The target is pyruvate kinase from Listeriaceae, possibly just one domain of it. Its site combines a patch of strands and loops with a helical stretch rich in aliphatic and basic side chains.

Target sequence: MKKAILDQVEDGKAVFLLEPNQQTWTIPQAELPAGIHEGSSVIIQGKKITLDTKTTAENKARIAAKLEQLRNKK

The binder is a 115-residue nanobody, which starts as: QLQLVESGGGLVQAGGSMRLSCAASRNLGFFEIGWHRQAPGKQRELVAKILLGLASYADSVKGRFTISRDNTKNTVYLQMNSLKVEDTAVYYCAAYYVFMGSEYWGQGTQVTVSS

Predicted starting complex, target first:
């Protein structure tokens, strides 16, 4: 079982960053499950990629909070 | 896993301008990028940071420095205007992955402002 975040989708490739050292793991975009977008946190078990809904929501909140902090410090 | 290389430093007269570049070895997506500086005998201090197009600045550089990001070149810039002798320092680029505590640093570039 491995945890990762979908970092980018470009040129027909979906690039994940694996925990903990941000090692890249790339699959064809066609193999990307529905509902997984850039910033999604996933669990990888062999070939199975499952959306980690709770972590994805936490990460979205973290990003929003950091962006709000930056907006207030302008 | 991520390499950062600073460039663009050198000698400049007070009141002048200079642009620093931080080239990354891969896409900087969800990394917060910061410029830090360390003058001789002082602690390293944050100068500017940028995340997803939003920037913030230290009070000492507001209105004079601008951080920007070019995702097509995986490069972050620091435009420094109205330079002062007190801006003399080694400038470091740093990247922090927003989802985890991973942190990466460049080797630094010297900026020297002469009066």

The target's strands and loops present I5, D7, L17 through Q22, E38 and G39, while its helical stretch offers I63, L67 and L70 among R62, K66, R71 and K73. Numbering runs sequentially along each chain, without an antibody scheme. Nothing here is measured; every structure and outcome is predicted. Each trial makes substitutions in the parent sequence, the best binder design so far.

## Trial 1: Across the three loops

What are F30S, K49E, L54F and Y97N together likely to do to binding? Likely diminish it greatly, so the parent sequence stays.

The variant has no reliable modelled placement. In the parent, binder F30 rests against target E38, G39 and I63, and binder Y97 against target I5, L17 and Q22. Trading both rings for small polar groups plausibly removes important packing, though the CDR2 changes may also matter.

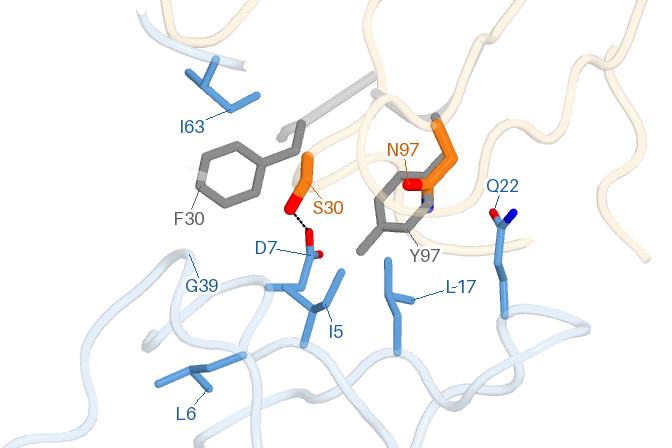
F30S and Y97N near target I5, L17, Q22 and I63, with old side chains gray, new ones orange and target residues blue. In every panel, a dashed line is a polar contact in that particular model; the discussion ignores those that don't recur across predictions.

## Trial 2: Aliphatic residues in CDR3

True or false: the Y97I, F99L variant would outperform the parent sequence in binding? False; it is predicted to fall far short.

Binder F99 ordinarily lies against target I5, N59 and I63, joining the two halves of the site. The variant cannot be placed with confidence, which suggests that greasy character alone does not replace the broad rings at 97 and 99.

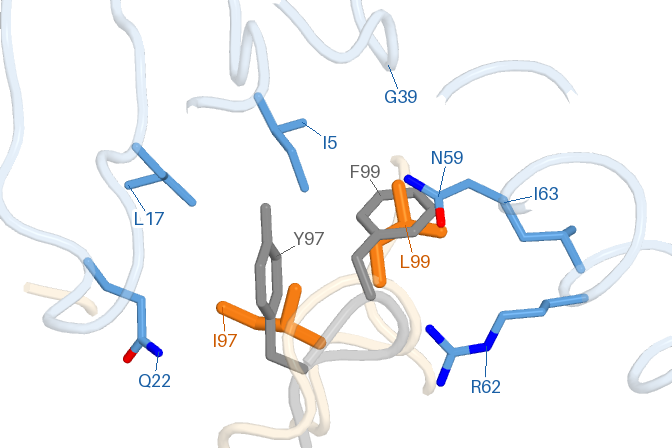
F99L and Y97I beside target I5, L17, N59 and I63.

## Trial 3: Tyrosines facing the helix

A quick check on E32Y with L51Y: gain, loss or wash? A predicted loss.

Binder E32 forms a salt bridge with target K66, whereas tyrosine only leans against it. Binder Y51 keeps the leucine's partners and adds target I63, but binder V98 loses its own contact there. The extra bulk seems a poor exchange for the charge pair.

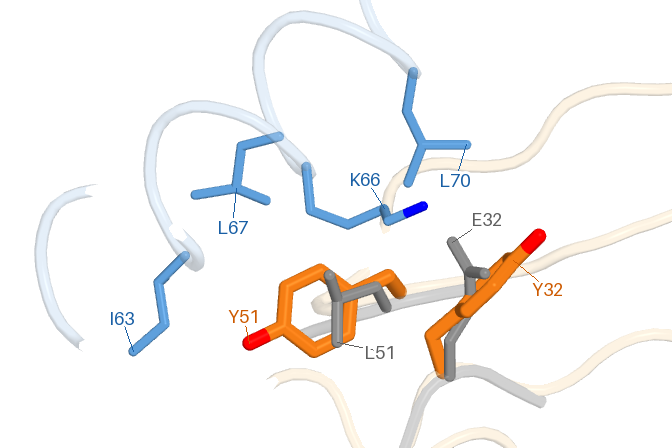
L51Y and E32Y beside target I63, K66, L67 and L70.

## Trial 4: Arginines in CDR2 and CDR3

Would a variant with L51G, L54R, F99R and Y104F bind less well than the parent sequence? Yes, far less well, by prediction.

No dependable arrangement emerges. The parent's leucines cover target L67 and L70, and its Y104 hydrogen-bonds to target N21 and Q22. Removing hydrophobic cover while bringing arginines toward a basic helix is probably unfavorable, but the effects cannot be separated.

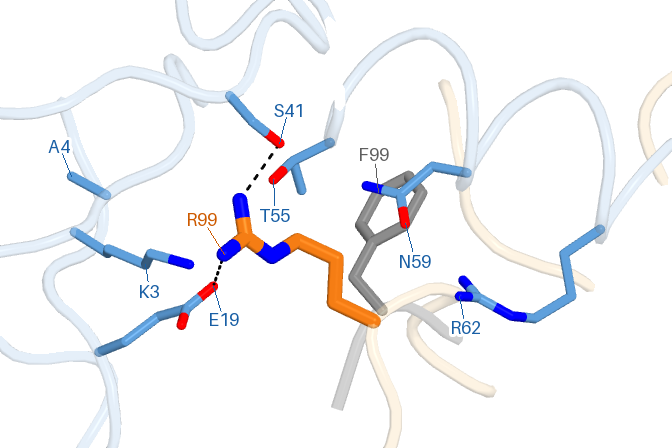
F99R with target E19, N59 and R62 among the surrounding residues.

## Trial 5: CDR2 and position 96

Would you estimate that L54V, A55T, S56D and Y96E improve, impair or maintain binding? They likely maintain it, and the parent sequence is kept.

Binder V54 reaches target L67, L70 and R71 just as leucine does, while binder T55 and E96 only graze the surface. Binder D56 adds a salt bridge to target K73, perhaps offset by the loss of binder F99's backbone hydrogen bond to target R62.

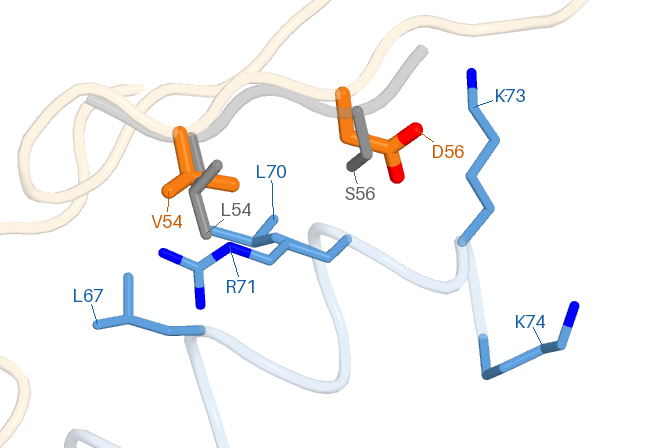
L54V and S56D beside target L67, L70, R71 and K73.

## Trial 6: CDR1 and CDR3 together

What consequence do G29V, E32Q, Y97V and S102H have for binding? Predicted binding becomes much weaker.

These changes remove the charge that pairs with target K66 and the ring that covers target I5 and L17, and replace a serine bonded to target Q22. Any of these could matter, since the modelled complex is too uncertain to show new contacts.

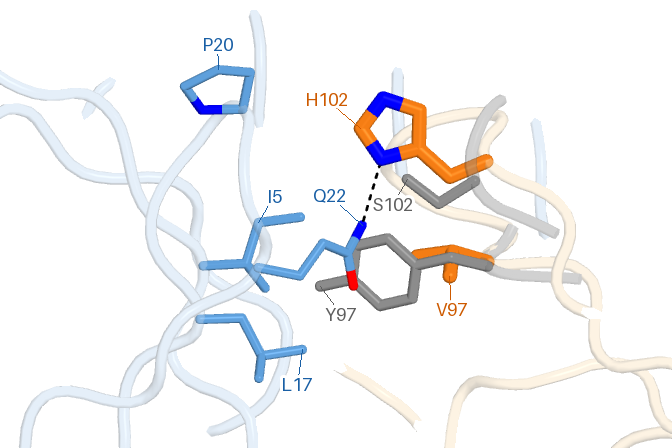
Y97V and S102H near target I5, L17, P20 and Q22.

## Trial 7: Positions 54 and 100

What are L54V and M100F likely to do to binding? Likely enhance it, and both enter the parent sequence.

Binder M100 touches target E19 and P20, while phenylalanine spreads across target I5, L17, L18, E19 and Q22. Binder S102 gives up its hydrogen bond to target Q22. Because valine at 54 keeps the same partners, the ring's broader packing is the likelier explanation, although it is not tested alone.

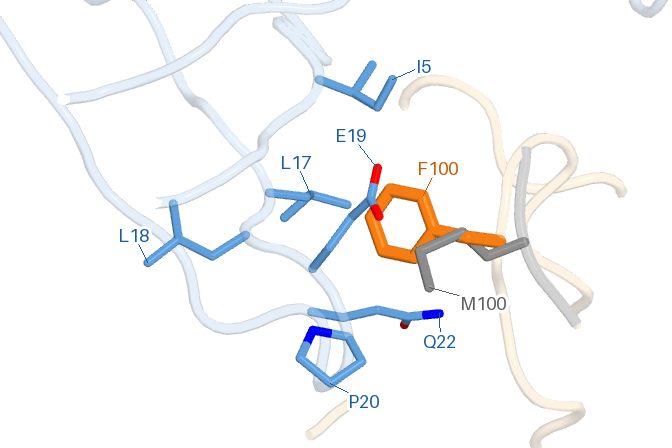
M100F among target I5, L17, L18, E19, P20 and Q22.

## Trial 8: Positions 30 and 100

True or false: F30N with F100I would bind better than the new parent sequence? False; it is expected to do far worse.

Binder N30 makes no lasting contact where phenylalanine meets target D7, E38, G39 and I63. Binder I100 keeps target I5 and Q22 but loses L17, L18 and E19. Packing thins in both loops, and either loss could contribute.

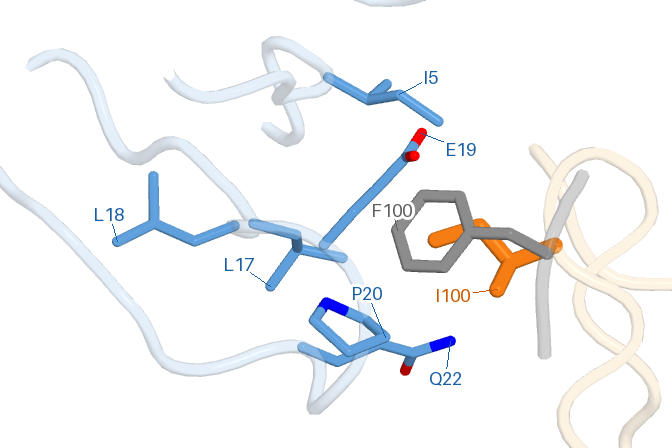
F100I beside target I5, L17, L18, E19 and Q22.

## Trial 9: A lysine and a tryptophan

G29K with S56W: gain, loss or wash? A predicted gain, and both are carried forward.

Binder G29 only skims target D7 and Q8, but lysine reaches target E38 to form a salt bridge. Binder W56 meets target L70 and K73, as serine does. The new charge pair is an appealing explanation, though the larger ring may help too.

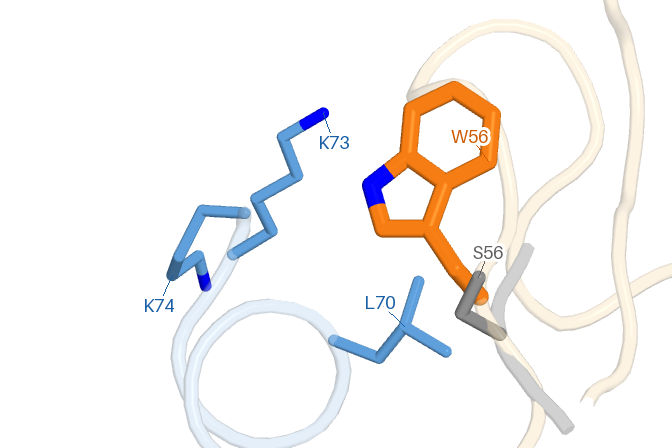
S56W beside target L70, K73 and K74.

## Trial 10: Positions 29, 30, 56 and 97

Would K29Q, F30N, W56P and Y97F leave the design binding less well than the parent sequence? Yes, predicted binding is far poorer.

Binder Q29 reduces the salt bridge with target E38 to a hydrogen bond, and binder N30 swaps its packing for hydrogen bonds to target D7. Lacking the hydroxyl, binder F97 loses its bond to target D7, along with contact to I5. Binder P56 still touches target L70.

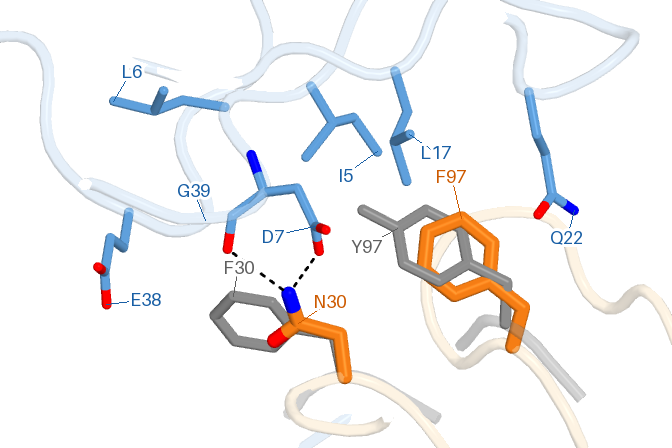
Y97F and F30N near target I5, D7, L17, E38 and G39.

## Trial 11: Positions 27 and 100

Should we expect N27R with F100I to improve, impair or maintain binding? It likely impairs it severely.

Binder R27 stays against target Q8 and adds a salt bridge to target E38. Binder I100, however, retains only target E19 from the ring's broad footprint. A shorter, branched side chain apparently cannot fill this space, and the added charge pair does not rescue the variant.

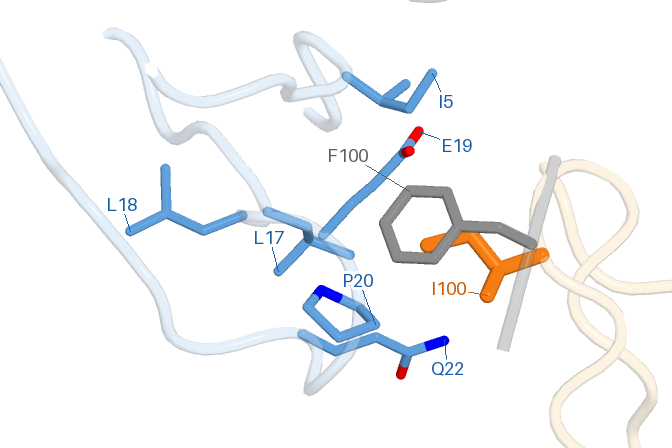
F100I with target I5, L17, E19, P20 and Q22.

## Trial 12: Positions 31 and 100

What follows for binding from F31Y and F100V? It is computed to become much weaker.

Binder Y31 turns a glancing contact with target Q22 into a hydrogen bond, but binder V100 has no stable hold on the target. Binder Y97 also loses target D7. The vacated ring site probably outweighs the polar gain.

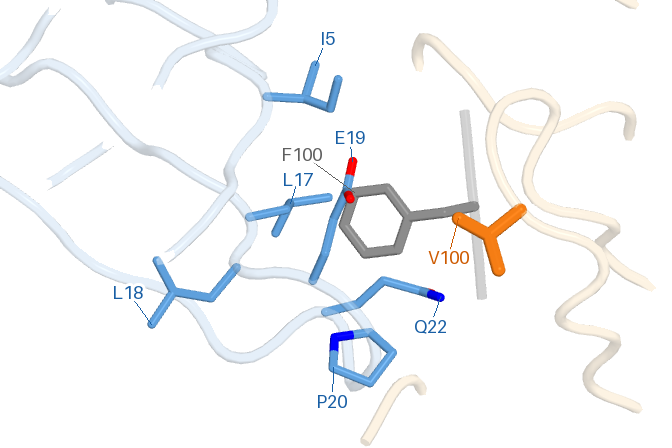
F100V near target I5, L17, L18, E19 and Q22.

## Trial 13: Rings in CDR1

What are N27Y and F30H likely to do to binding? Likely diminish it sharply.

Binder Y27 meets target Q8 as asparagine does. Binder H30 leaves target E38 and G39 and hydrogen-bonds to target D7 instead. As in trial 10, polar bonds from position 30 seem not to replace the phenylalanine's packing.

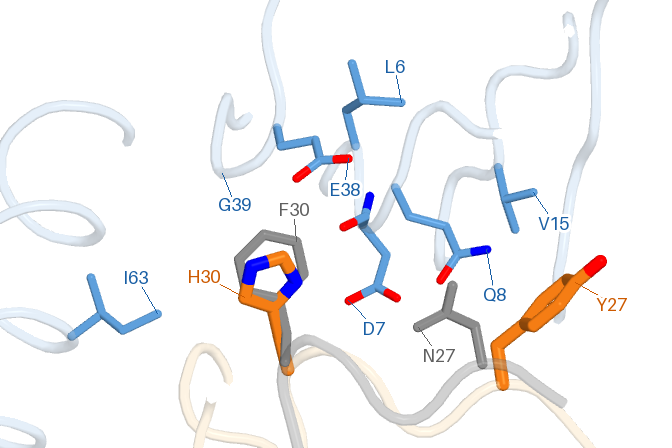
F30H and N27Y beside target D7, Q8, E38 and G39.

## Trial 14: Amides and polar rings

True or false: N27Q, K29N, F100Y and Y104H together would beat the parent sequence at binding? False; the variant is predicted to underperform.

Binder N29 exchanges the salt bridge with target E38 for a bond to the backbone of target D7. Binder Y100 loses target I5, L17 and L18, perhaps because its hydroxyl is awkward to bury. Binder Q27 and H104 still reach target Q8 and Q22, respectively.

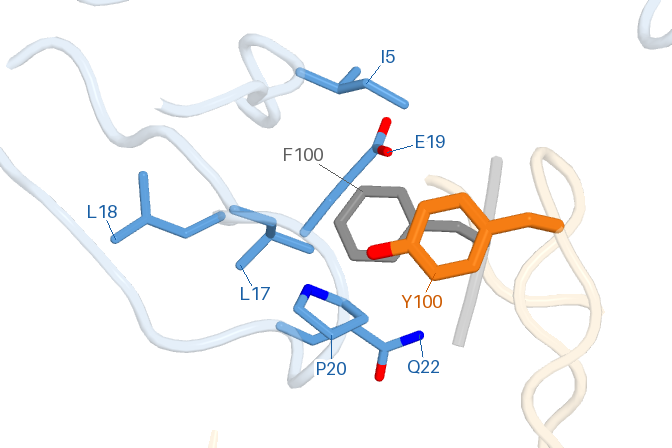
F100Y among target I5, L17, L18, E19, P20 and Q22.

## Trial 15: An asparagine and a lysine

Gain, loss or wash for F31N with F100K? A large predicted loss.

Binder K100 forms a salt bridge with target E19 but abandons the ring's other partners, and binder N31 loses a faint touch on target Q22. Pairing with an acid at the edge of this patch appears worth less than covering its nonpolar surface.

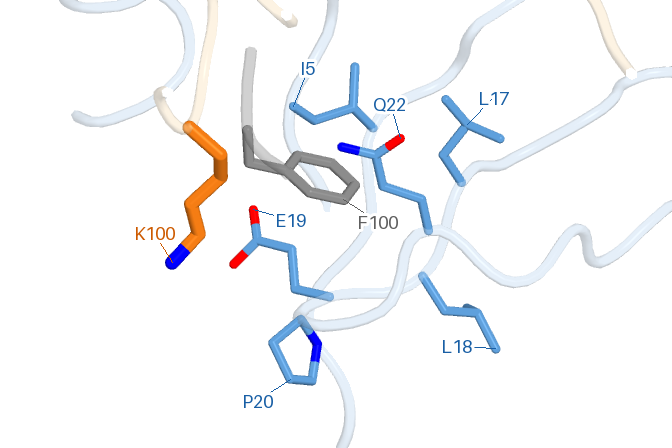
F100K beside target I5, L17, E19 and Q22.

## Trial 16: Positions 30, 51, 98 and 100

Would the F30M, L51Q, V98A, F100A variant bind less well than the parent sequence? Yes, it is expected to bind far less well.

Its position on the target is unresolved. In the parent, binder L51 and V98 lie along the target helix, while binder F30 and F100 cover the strands and loops. Shrinking them or making them polar plausibly loosens both halves at once.

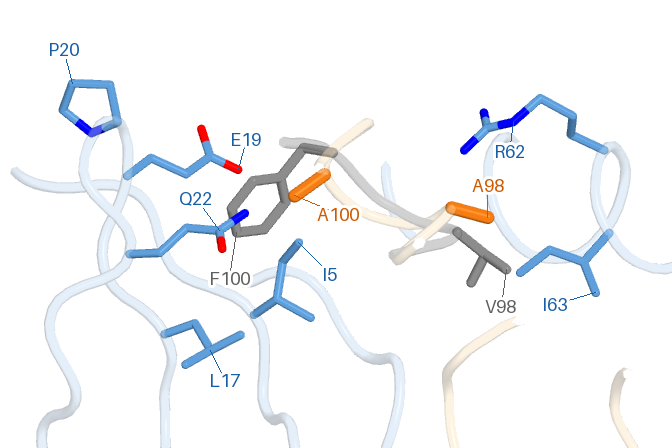
F100A and V98A near target I5, L17, R62 and I63.

## Trial 17: Tyrosines along CDR3

What is your estimate for F99Y, F100Y, G101Y and S102N: is binding improved, impaired or maintained? Likely impaired, and greatly.

Binder Y99 keeps its partners. Binder Y100 bonds to the backbone of target L17 but no longer nestles against L17, L18 or P20 there. Binder Y101 and N102 scarcely reach the target. Reduced packing may contribute, though the contacts do not fully explain so large a drop.

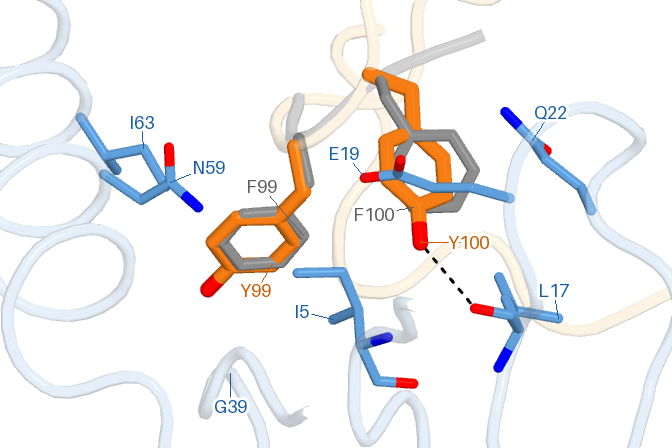
F100Y and F99Y beside target I5, L17, E19, N59 and I63.

## Trial 18: Along the helix

How do L52I, V54Q, V98Y and F99Y affect binding? Modelled binding becomes much weaker.

Binder I52 and Y99 retain their partners, but binder Q54 loses target L67, and binder Y98 shifts from target I63 to K66. Poorer cover of the helix's hydrophobic face is a reasonable reading, though a cost from the hydroxyl at 99 remains possible.

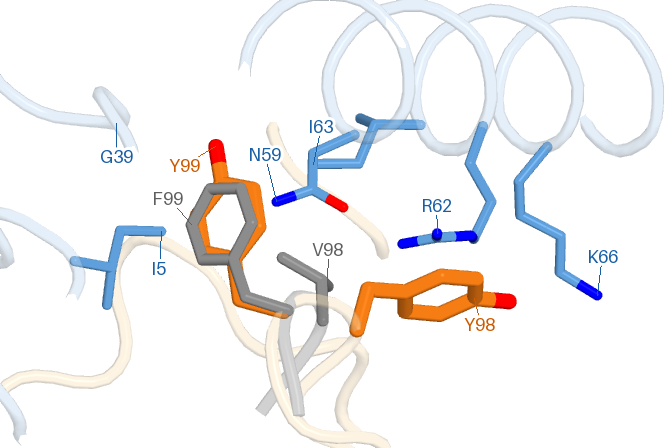
F99Y and V98Y near target I5, R62, I63 and K66.

## Trial 19: Positions 26, 31, 56 and 96

What are R26L, F31W, W56A and Y96E likely to do to binding? Likely enhance it, so this variant becomes the parent sequence.

Binder L26 loses arginine's hydrogen bond to target Q22 but gives target L17 a nonpolar neighbor. Binder W31 settles against target Q22, which phenylalanine hardly reaches. Binder A56 largely withdraws from the helix as binder L51 picks up target L70, and binder E96 makes no steady contact. No single substitution can take the credit.

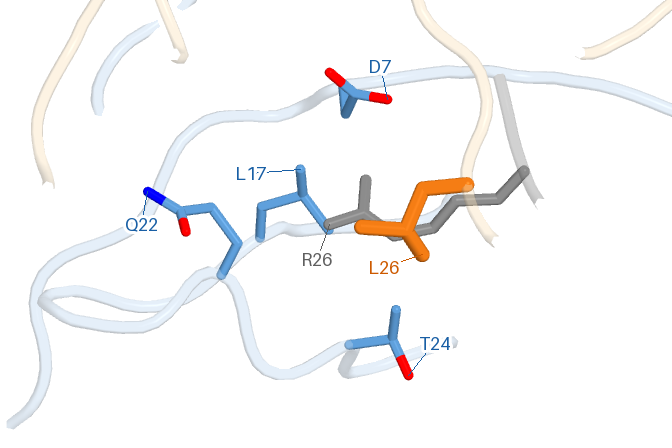
R26L beside target D7, L17, Q22 and T24.

## What the target favors

The best design comes from trial 19 and is predicted to bind far better than the start. It carries R26L, G29K, F31W, L54V, S56A, Y96E and M100F.

Its sequence is: QLQLVESGGGLVQAGGSMRLSCAASLNLKFWEIGWHRQAPGKQRELVAKILLGVAAYADSVKGRFTISRDNTKNTVYLQMNSLKVEDTAVYYCAAEYVFFGSEYWGQGTQVTVSS

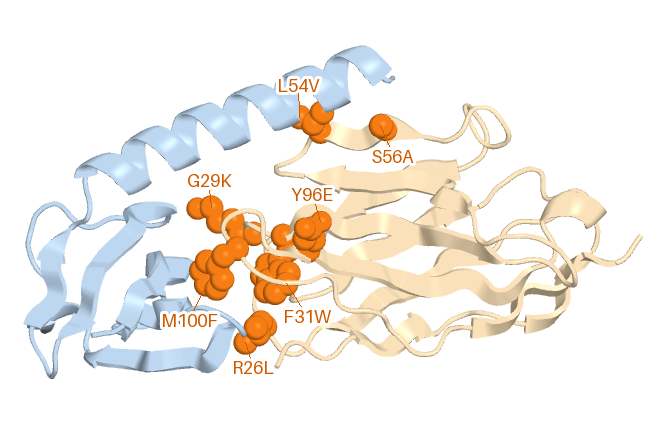
The whole final complex, with the target pale blue, the binder pale orange and side chains that differ from the start as orange spheres.

Because substitutions come in groups, preferences at single positions are inferences. The predictions favor an aromatic core in the binder's CDR3: Y97 covering target I5 and L17 while bonding to D7, F99 spanning target I5 and I63, and F100 lying between target I5 and the turn around P20. In CDR1, they favor F30 against target E38 and G39, flanked by salt bridges from binder K29 to target E38 and from binder E32 to target K66.

Against target L67 and L70, they favor aliphatic side chains at binder positions 51, 52 and 54, with leucine or valine serving at 54. Binder positions 56 and 96 appear more permissive. The predictions argue against small or polar replacements for the binder's rings at 30, 97, 99 and 100, even when the exchange brings a new hydrogen bond or salt bridge.